Side-chain preferences of a nanobody against a DUF971 protein

An isoleucine lies in a strand of the target, a DUF971 domain-containing protein from a Dehalococcoidia bacterium, amid a hydrophobic patch bordered by an acidic loop. A 121-residue nanobody is modelled against this site and then mutated. All structures and outcomes here are computational predictions, and none has been tested experimentally.

Target sequence: MPHDNTISAIALNDGAVTITWADDTVSTLSAQYLRVNCACAECVEEWTNRKLLDPATVPTNLQAEDYLMVGKYAVQFLWSDGHYTGIYPFDMLRSLVDRQAASG

Starting nanobody: QVQLVESGGGLVQAGGSLRLSCAASGRTSSYPFMGWFRQAPGKEREFVAVVLWIYDYTDYAHSVKGRFTISRDNAKNTVYLQMNSLKPEDTAVYYCAVWRFYSRRLNADYWGQGTQVTVSS

Structure prediction before any mutation:
Amino acid sequence: MPHDNTISAIALNDGAVTITWADDTVSTLSAQYLRVNCACAECVEEWTNRKLLDPATVPTNLQAEDYLMVGKYAVQFLWSDGHYTGIYPFDMLRSLVDRQAASG
Amino acid sequence: QVQLVESGGGLVQAGGSLRLSCAASGRTSSYPFMGWFRQAPGKEREFVAVVLWIYDYTDYAHSVKGRFTISRDNAKNTVYLQMNSLKPEDTAVYYCAVWRFYSRRLNADYWGQGTQVTVSS
């Protein structure tokens, strides 16, 4: 079933991103986890979907330094390694939250 | 470095249609946003439409929503602006642009040369 995955607020914490959803529930994702899962054209090969980003190159102390809302659709992050091309649709962020909870 | 080449401008009667194209080359993976701005004589340049290179996100200026459609062909690194139900107030130079950070303001990183669209009454 479709969900309203509208995000009402984003807070940037020590190595983490805290998401407040429109239903007032709160999710926390590590910056490293988000960065490793970047789907941009520099991190994922467009035609094959092969991962170009080596996860080992992402620092364990990575920070989200800033963010921009892309309409009511997605979030763009600026990472402390200088990476900025990652666009994370709200539905993708929800999926990442769900995957993190399932693993544990 | 990105190069942007617009085409498809011209003269059209009110109510008519035009399709603009913008071919991008160079380091396009560094610029997630591509779109169109326009500038009428004596006016400030204004946002028209934006598309992401990935995902199905588009956005439009209020004045063109429902009449203009932005689309993309990733294999050709090309973005299109289909302009329907054209009005004389759509007369402007249309600029293709790319930018690093989401904005509907005049902060694009690279611009094309522009293509003239003239809508006669």
């Amino acid at each position: 079933m479709p969900h309203d995955n509208t995000i009402s607020a984003i807070a940037l914490n020590d190595g983490a991103v805290t998401i407040t959803w429109a239903d007032d529930t709160v999710s926390t994702l590590s910056a490293q986890y988000l960065r490793v899962n970047c789907a941009c054209a520099e991190c994922v090969e467009e035609w094959t979907n092969r991962k170009l980003l080596d996860p080992a190159t992402v620092p364990t102390n990575l920070q989200a330094e800033d963010y921009l809302m892309v309409g009511k659709y997605a979030v763009q992050f600026l990472w402390s390694d200088g990476h900025y091309t990652g666009i994370y649709p709200f539905d993708m962020l929800r999926s990442l939250v769900d995957r993190q909870a399932a693993s544990g | 470095q990105v190069q942007l080449v617009e085409s498809g401008g011209g003269l059209v009667q009110a109510g008519g249609s035009l399709r603009l194209s913008c071919a991008a080359s160079g380091r396009t993976s560094s610029y997630p946003f591509m779109g169109w701005f326009r500038q009428a004589p004596g006016k400030e340049r204004e946002f028209v439409a934006v598309v992401l290179w990935i995902y199905d996100y588009t956005d439009y200026a209020h004045s063109v929503k429902g009449r203009f459609t932005i689309s993309r062909d990733n294999a050709k690194n090309t973005v299109y602006l289909q302009m329907n139900s054209l009005k004389p107030e759509d007369t402007a130079v249309y600029y293709c642009a790319v930018w690093r950070f989401y904005s509907r303001r005049l902060n694009a990183d690279y611009w094309g040369q522009g293509t003239q669209v003239t809508v006669s009454s």

Numbering runs sequentially along each chain and follows no antibody scheme. The isoleucine is I87, and the target's V70, Y73 and P89 extend the patch, with L68, Q76 and Y84 alongside and E42 and E46 in the acidic loop. Each mutant is built from, and compared with, the best design so far, called the reference. Changes always concern the binder.

1. Against the target, the S29->N, L52->M, Y55->M mutant is predicted to perform far worse than the reference, the starting design. It cannot be placed reliably. In the reference, S29 in CDR1 touches target A41, while L52 and Y55 in CDR2 cover target I87. Y55 also meets target Y73 and P89 and hydrogen-bonds to the I87 backbone. Methionine lacks both ring and hydroxyl, a plausible cost.

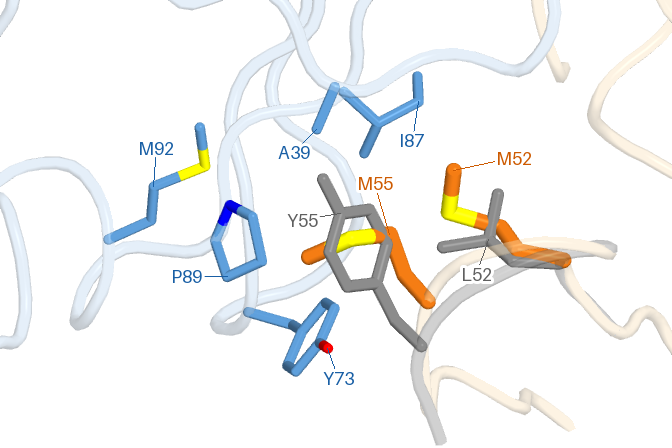
Y55->M and L52->M overlaid on the reference pose, with old side chains gray, new ones orange and target residues, including Y73, I87 and P89, blue. Dashes in these pictures mark polar contacts in a single prediction; only those that persist from model to model count as bonds in the text.

2. With F33->L, R100->W and Y102->F, the modelled association seems to deteriorate sharply, leaving no dependable pose. F33 in CDR1 spans target V70, Q76 and I87, and leucine offers less surface. R100 and Y102 in CDR3 make backbone hydrogen bonds to target Q76, which new side chains could disturb indirectly by shifting the loop.

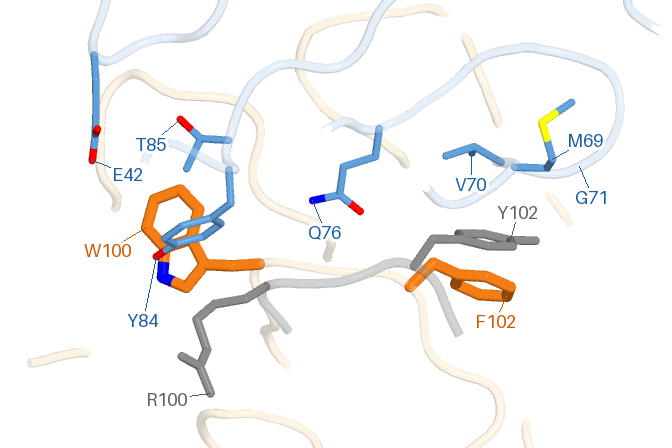
Y102->F and R100->W overlaid on the reference pose, near target V70, Q76 and Y84.

3. After I54->D and F101->Y, the binder shows a large predicted loss in affinity, and its position becomes uncertain. I54 in CDR2 only grazes target A39 and C40, while F101 in CDR3 rests against target L68 and Y84. Both changes add polarity, but these contacts do not explain so large an effect.

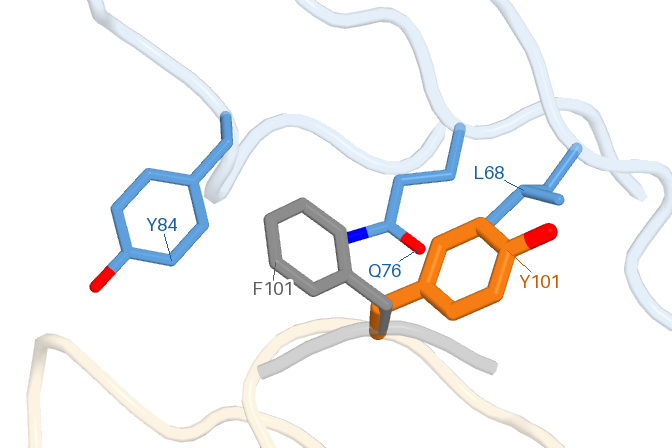
F101->Y overlaid on the reference pose, beside target L68, Q76 and Y84.

4. For S29->T, R100->S and F101->T, computed binding falls far below the reference. No reliable complex emerges. R100 and F101 both lie against target Y84, and F101 also reaches target L68. Two short polar side chains probably leave this surface uncovered, although the change beside target A41 may contribute.

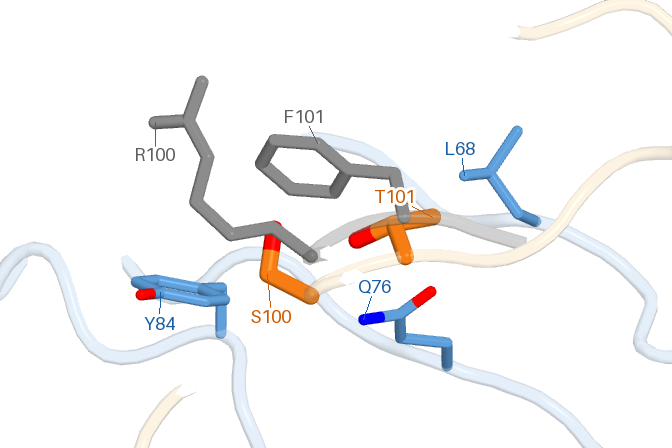
F101->T and R100->S overlaid on the reference pose, facing target L68, Q76 and Y84.

5. The I54->D, Y55->H mutant is expected to perform much worse than the reference. Its placement is unresolved. Histidine keeps a ring at position 55, but it is smaller and more polar than tyrosine, so it may neither cover target Y73 and P89 nor reach the I87 backbone. The aspartate's share cannot be separated.

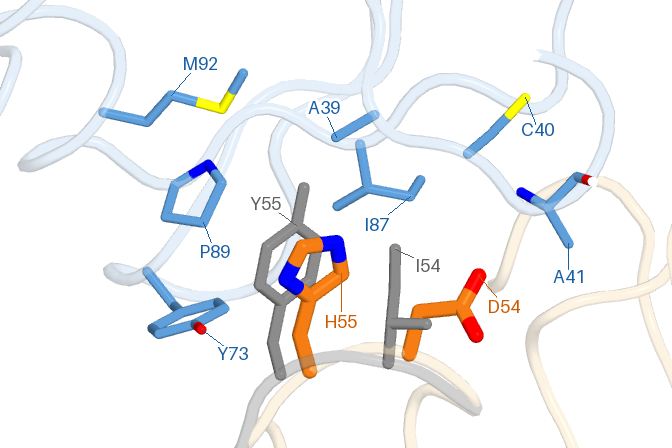
Y55->H and I54->D overlaid on the reference pose, near target A39, C40, Y73 and I87.

6. With R27->N, S30->H and F33->Y, predicted association weakens greatly, and no pose can be trusted. In CDR1 of the reference, R27 forms a salt bridge with target E42, and S30 hydrogen-bonds to the same glutamate. Asparagine removes the charge, histidine adds bulk, and tyrosine brings a hydroxyl to the greasy surface of target V70 and I87.

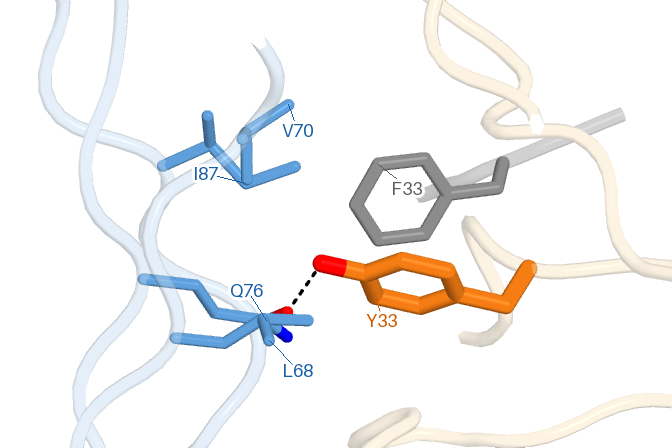
F33->Y with target L68, V70, Q76 and I87.

7. After R27->H and S30->Y, expected affinity drops steeply, again without a settled complex. With F33 intact, these two changes alone suffice for the loss. Mostly neutral histidine is a poor substitute for arginine opposite target E42, and tyrosine may be too large where S30 makes its backbone hydrogen bond to target Y84.

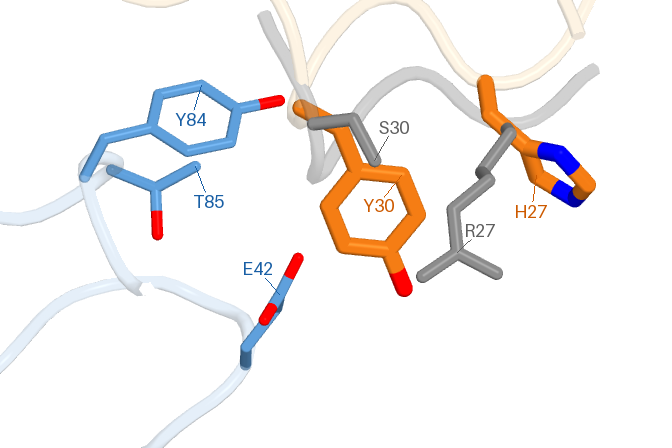
S30->Y and R27->H with target E42, Y84 and T85.

8. For R27->V and S29->F, modelled binding deteriorates severely. The binder finds no well-defined position. Valine cannot pair with target E42, and phenylalanine replaces a small serine lying against target A41. This polar edge of the site may be ill suited to hydrophobic bulk.

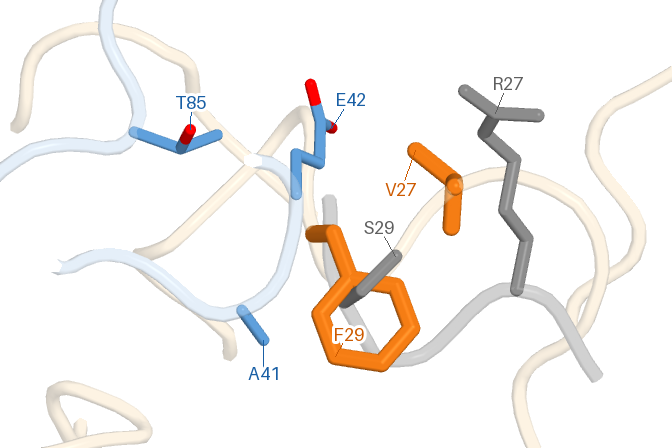
S29->F and R27->V with target A41, E42 and T85.

9. Against the target, the W53->R, I54->D, Y57->W mutant is predicted to perform better than the reference. In CDR2, W53 has no persistent contact, whereas R53 forms a salt bridge with target E46. W57 keeps the tyrosine's contacts with target V70 and Y73 using a broader ring, and binder L52 now reaches Y73 too. D54 sits near the like charge of E46, a liability that R53 may offset. No change is isolated, but aspartate, also present in mutants 3 and 5, is evidently tolerated here. This mutant becomes the reference.

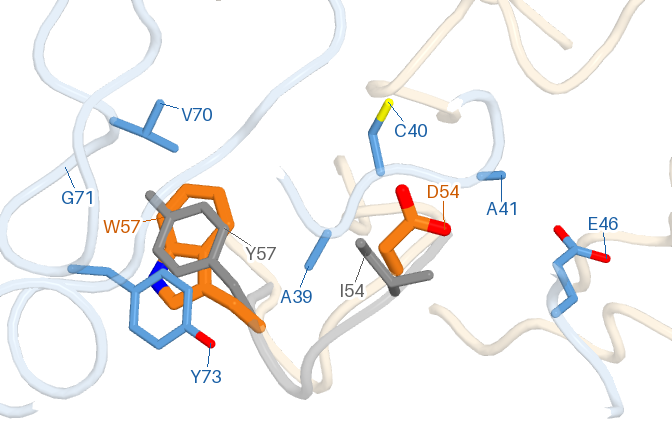
Y57->W and I54->D with target A39, C40, E46, V70 and Y73.

10. With R27->K, P32->I and Y55->W, the computed association seems to deteriorate drastically, and the pose is in doubt. R27 has no lasting contact in this reference, so suspicion falls more on the other changes. P32 lies against target T85 and I87 and may stiffen CDR1. Tryptophan at 55 remains aromatic but lacks the hydroxyl to offer the target's I87 backbone.

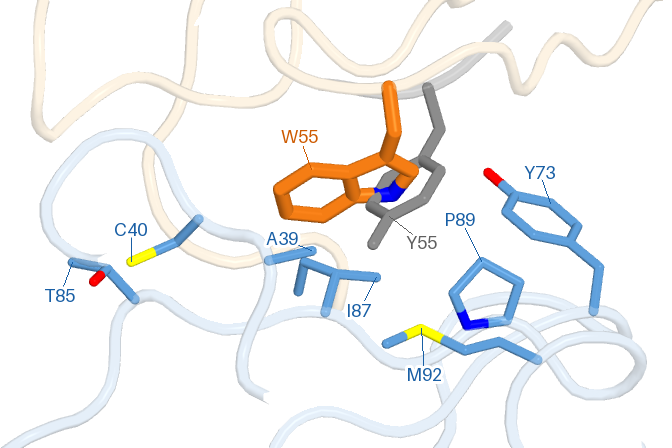
Y55->W with target Y73, T85, I87 and P89.

11. After S30->D and R100->K, the binder shows a large loss in predicted affinity. It has no reliable placement. Aspartate puts a negative charge where serine hydrogen-bonds to target E42, making repulsion a likely cause. Lysine preserves the charge of R100 but lacks its flat guanidinium group, which may suit target Y84.

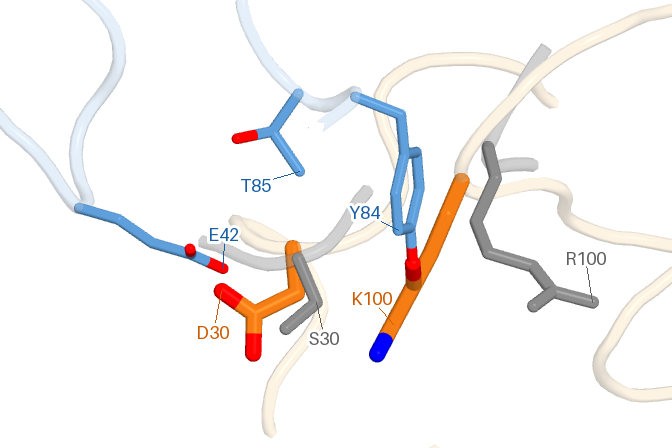
R100->K and S30->D with target E42, Y84 and T85.

12. For D54->F, W57->Y and N107->S, expected binding falls far short of the reference. The complex is poorly defined. Phenylalanine removes the like charge near target E46 but may crowd that loop, and tyrosine restores the smaller ring over target V70 and Y73. N107 in CDR3 has no stable target contact, so any effect there is presumably indirect.

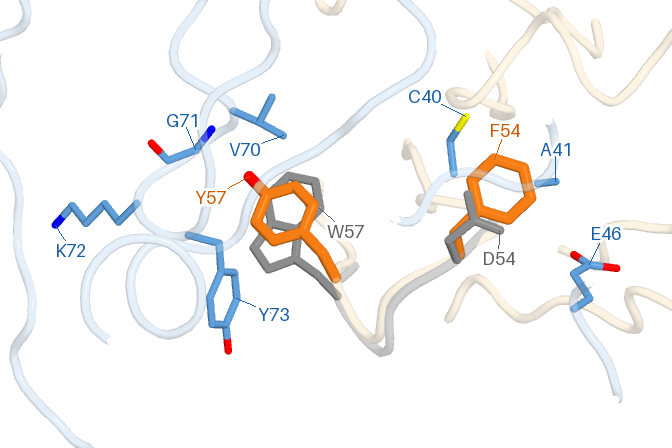
W57->Y and D54->F with target C40, A41, E46, V70 and Y73.

13. The L52->Y, Y55->M, R100->K mutant is predicted to perform far worse than the reference. Y52 hydrogen-bonds to the backbone of target T85 and I87 and touches G86 and I87, but leaves Y73. M55 keeps target I87 and P89 while losing Y73 and the hydrogen bond. K100 retains the arginine's contacts. Elsewhere, binder D54 gains target A41 and W57 gains I87, but the S30 bond to target E42, the R53 bridge to E46 and the P32 contact with I87 disappear. The new contacts apparently do not repay these losses.

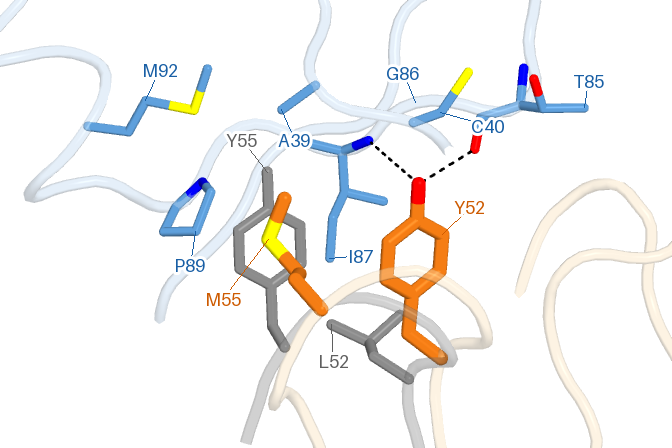
Y55->M and L52->Y with target T85, G86, I87 and P89.

14. With S29->P and S30->N, the modelled association seems to weaken substantially. P29, like the serine, only brushes target A41 and T85, and it no longer nears E42. N30 keeps the backbone hydrogen bond to target Y84 but loses the bond to E42. Binder Y102 also loses its backbone bond to target Q76, suggesting that a disturbance in CDR1 can spread to CDR3.

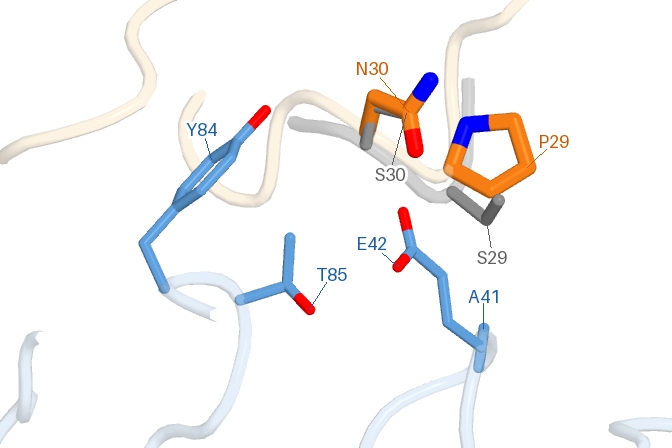
S30->N and S29->P with target A41, E42, Y84 and T85.

15. After D54->Y, W57->Y and Y102->L, computed affinity is much lower, and no credible pose remains. As in mutant 12, an aromatic ring beside target E46 accompanies a smaller ring at 57. Leucine also replaces the tyrosine that lies on target V70 and makes a backbone bond to Q76, so the cause is ambiguous.

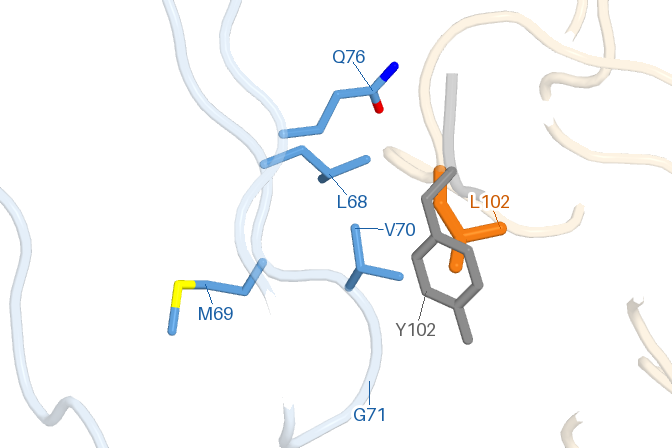
Y102->L with target L68, V70, G71 and Q76.

16. For D54->M and W57->L, predicted binding deteriorates relative to the reference, though not drastically. M54 replaces the like-charge encounter with packing against target C40, A41 and E46. L57 touches target Y73 and P89 but gives up V70. Binder L52, R53 and Y55 pick up target V70, A41 and A39, respectively, while Y55 loses Y73. Aromatic cover of the hydrophobic patch may matter more than relieving the repulsion.

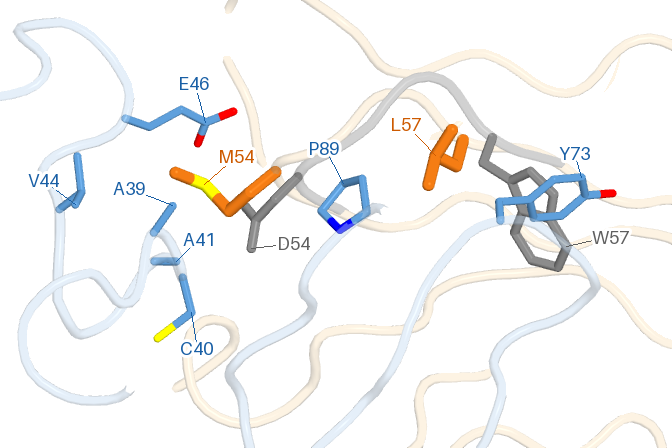
D54->M and W57->L with target C40, A41, E46, Y73 and P89.

17. Against the target, the S30->T, F101->Y mutant is expected to perform better than the reference. T30 keeps the backbone bond to target Y84 and rests against E42, while binder S29 takes over the hydrogen bond to that glutamate. Y101 retains target L68 and Y84 and extends to L78. The gain belongs to the pair, and since F101->Y also appears in mutant 3, its value may depend on its surroundings. Both changes carry forward into the new reference.

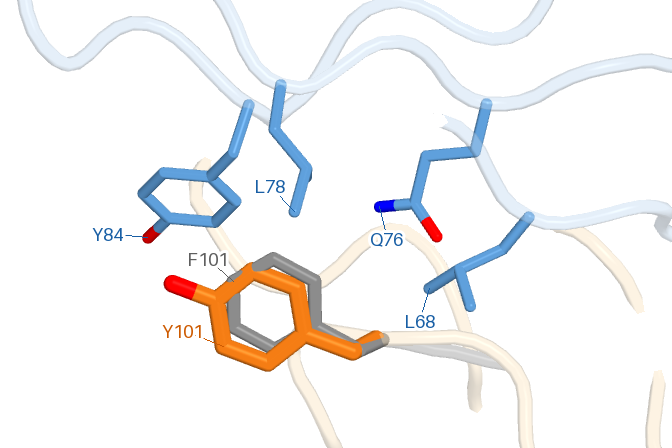
F101->Y with target L68, Q76, L78 and Y84.

18. With R27->A, F33->Q and R53->H, predicted association deteriorates heavily, and the binder's position is undetermined. In this reference R27 pairs with target E42 and R53 with E46, and neither replacement is likely to sustain a salt bridge. Glutamine meanwhile puts a polar amide where F33 covers target V70 and I87.

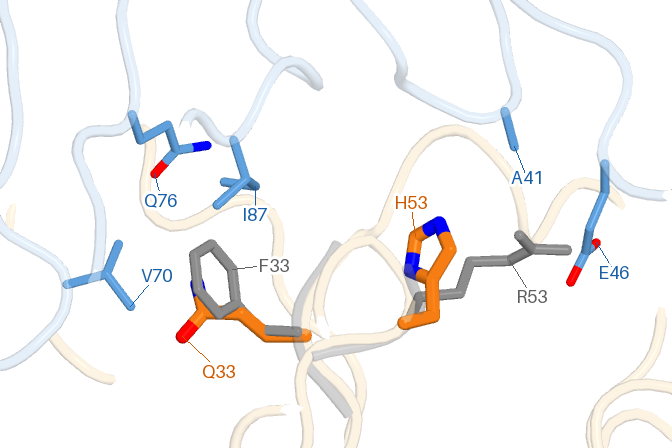
F33->Q and R53->H overlaid on the reference pose, near target E46, V70, Q76 and I87.

19. After F33->L and Y102->D, the binder shows a large loss in modelled affinity. No trustworthy complex results. F33 and Y102 both contact target V70 and Q76. Removing both rings probably exposes the valine, and aspartate brings a charge that is costly to bury beside it.

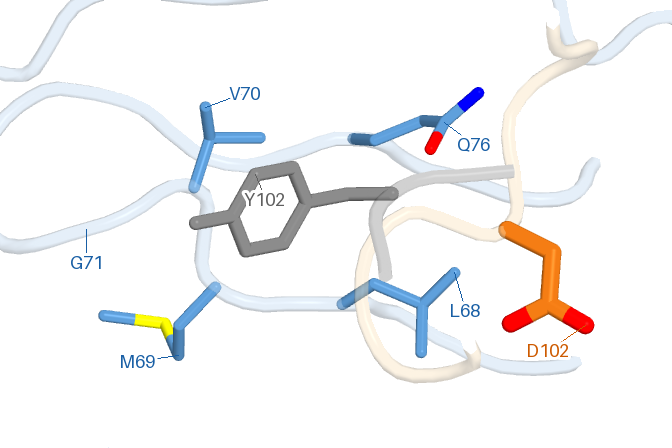
Y102->D overlaid on the reference pose, beside target L68, V70 and Q76.

The best design overall is mutant 17, which carries S30->T, W53->R, I54->D, Y57->W and F101->Y. It is predicted to bind far better than the starting design, and its interface is modelled with confidence.

Final nanobody: QVQLVESGGGLVQAGGSLRLSCAASGRTSTYPFMGWFRQAPGKEREFVAVVLRDYDWTDYAHSVKGRFTISRDNAKNTVYLQMNSLKPEDTAVYYCAVWRYYSRRLNADYWGQGTQVTVSS

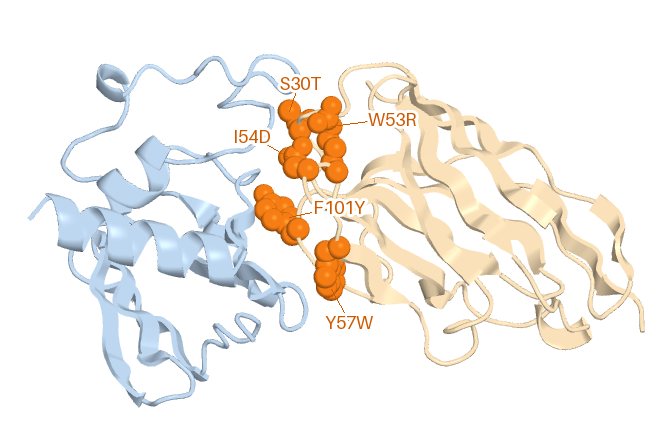
The whole final complex, with the target pale blue, the binder pale orange and side chains that differ from the start as orange spheres.

Because every mutant combines changes, the preferences at single positions remain inferences. Over target V70, Y73, I87 and P89, the predictions favor a largely aromatic surface: binder F33, Y55, W57 and Y102, supported by P32 and L52. Tyrosine suits position 55 by combining packing with a hydrogen bond to the target backbone. Binder R100 and Y101 cover target Y84, with Y101 reaching L68 and L78, while R100 and Y102 hold Q76 through backbone bonds.

At the acidic loop, the predictions favor arginine at binder positions 27 and 53, opposite target E42 and E46, and small hydroxyl side chains at 29 and 30. Framework N74 and A75 add contacts with target E46 and W47 but are never varied. The predictions argue against bulk at 29 and 30, negative charge at 30, aromatic rings at 54, and replacing the rings at 33, 55 and 102, even with similar ones.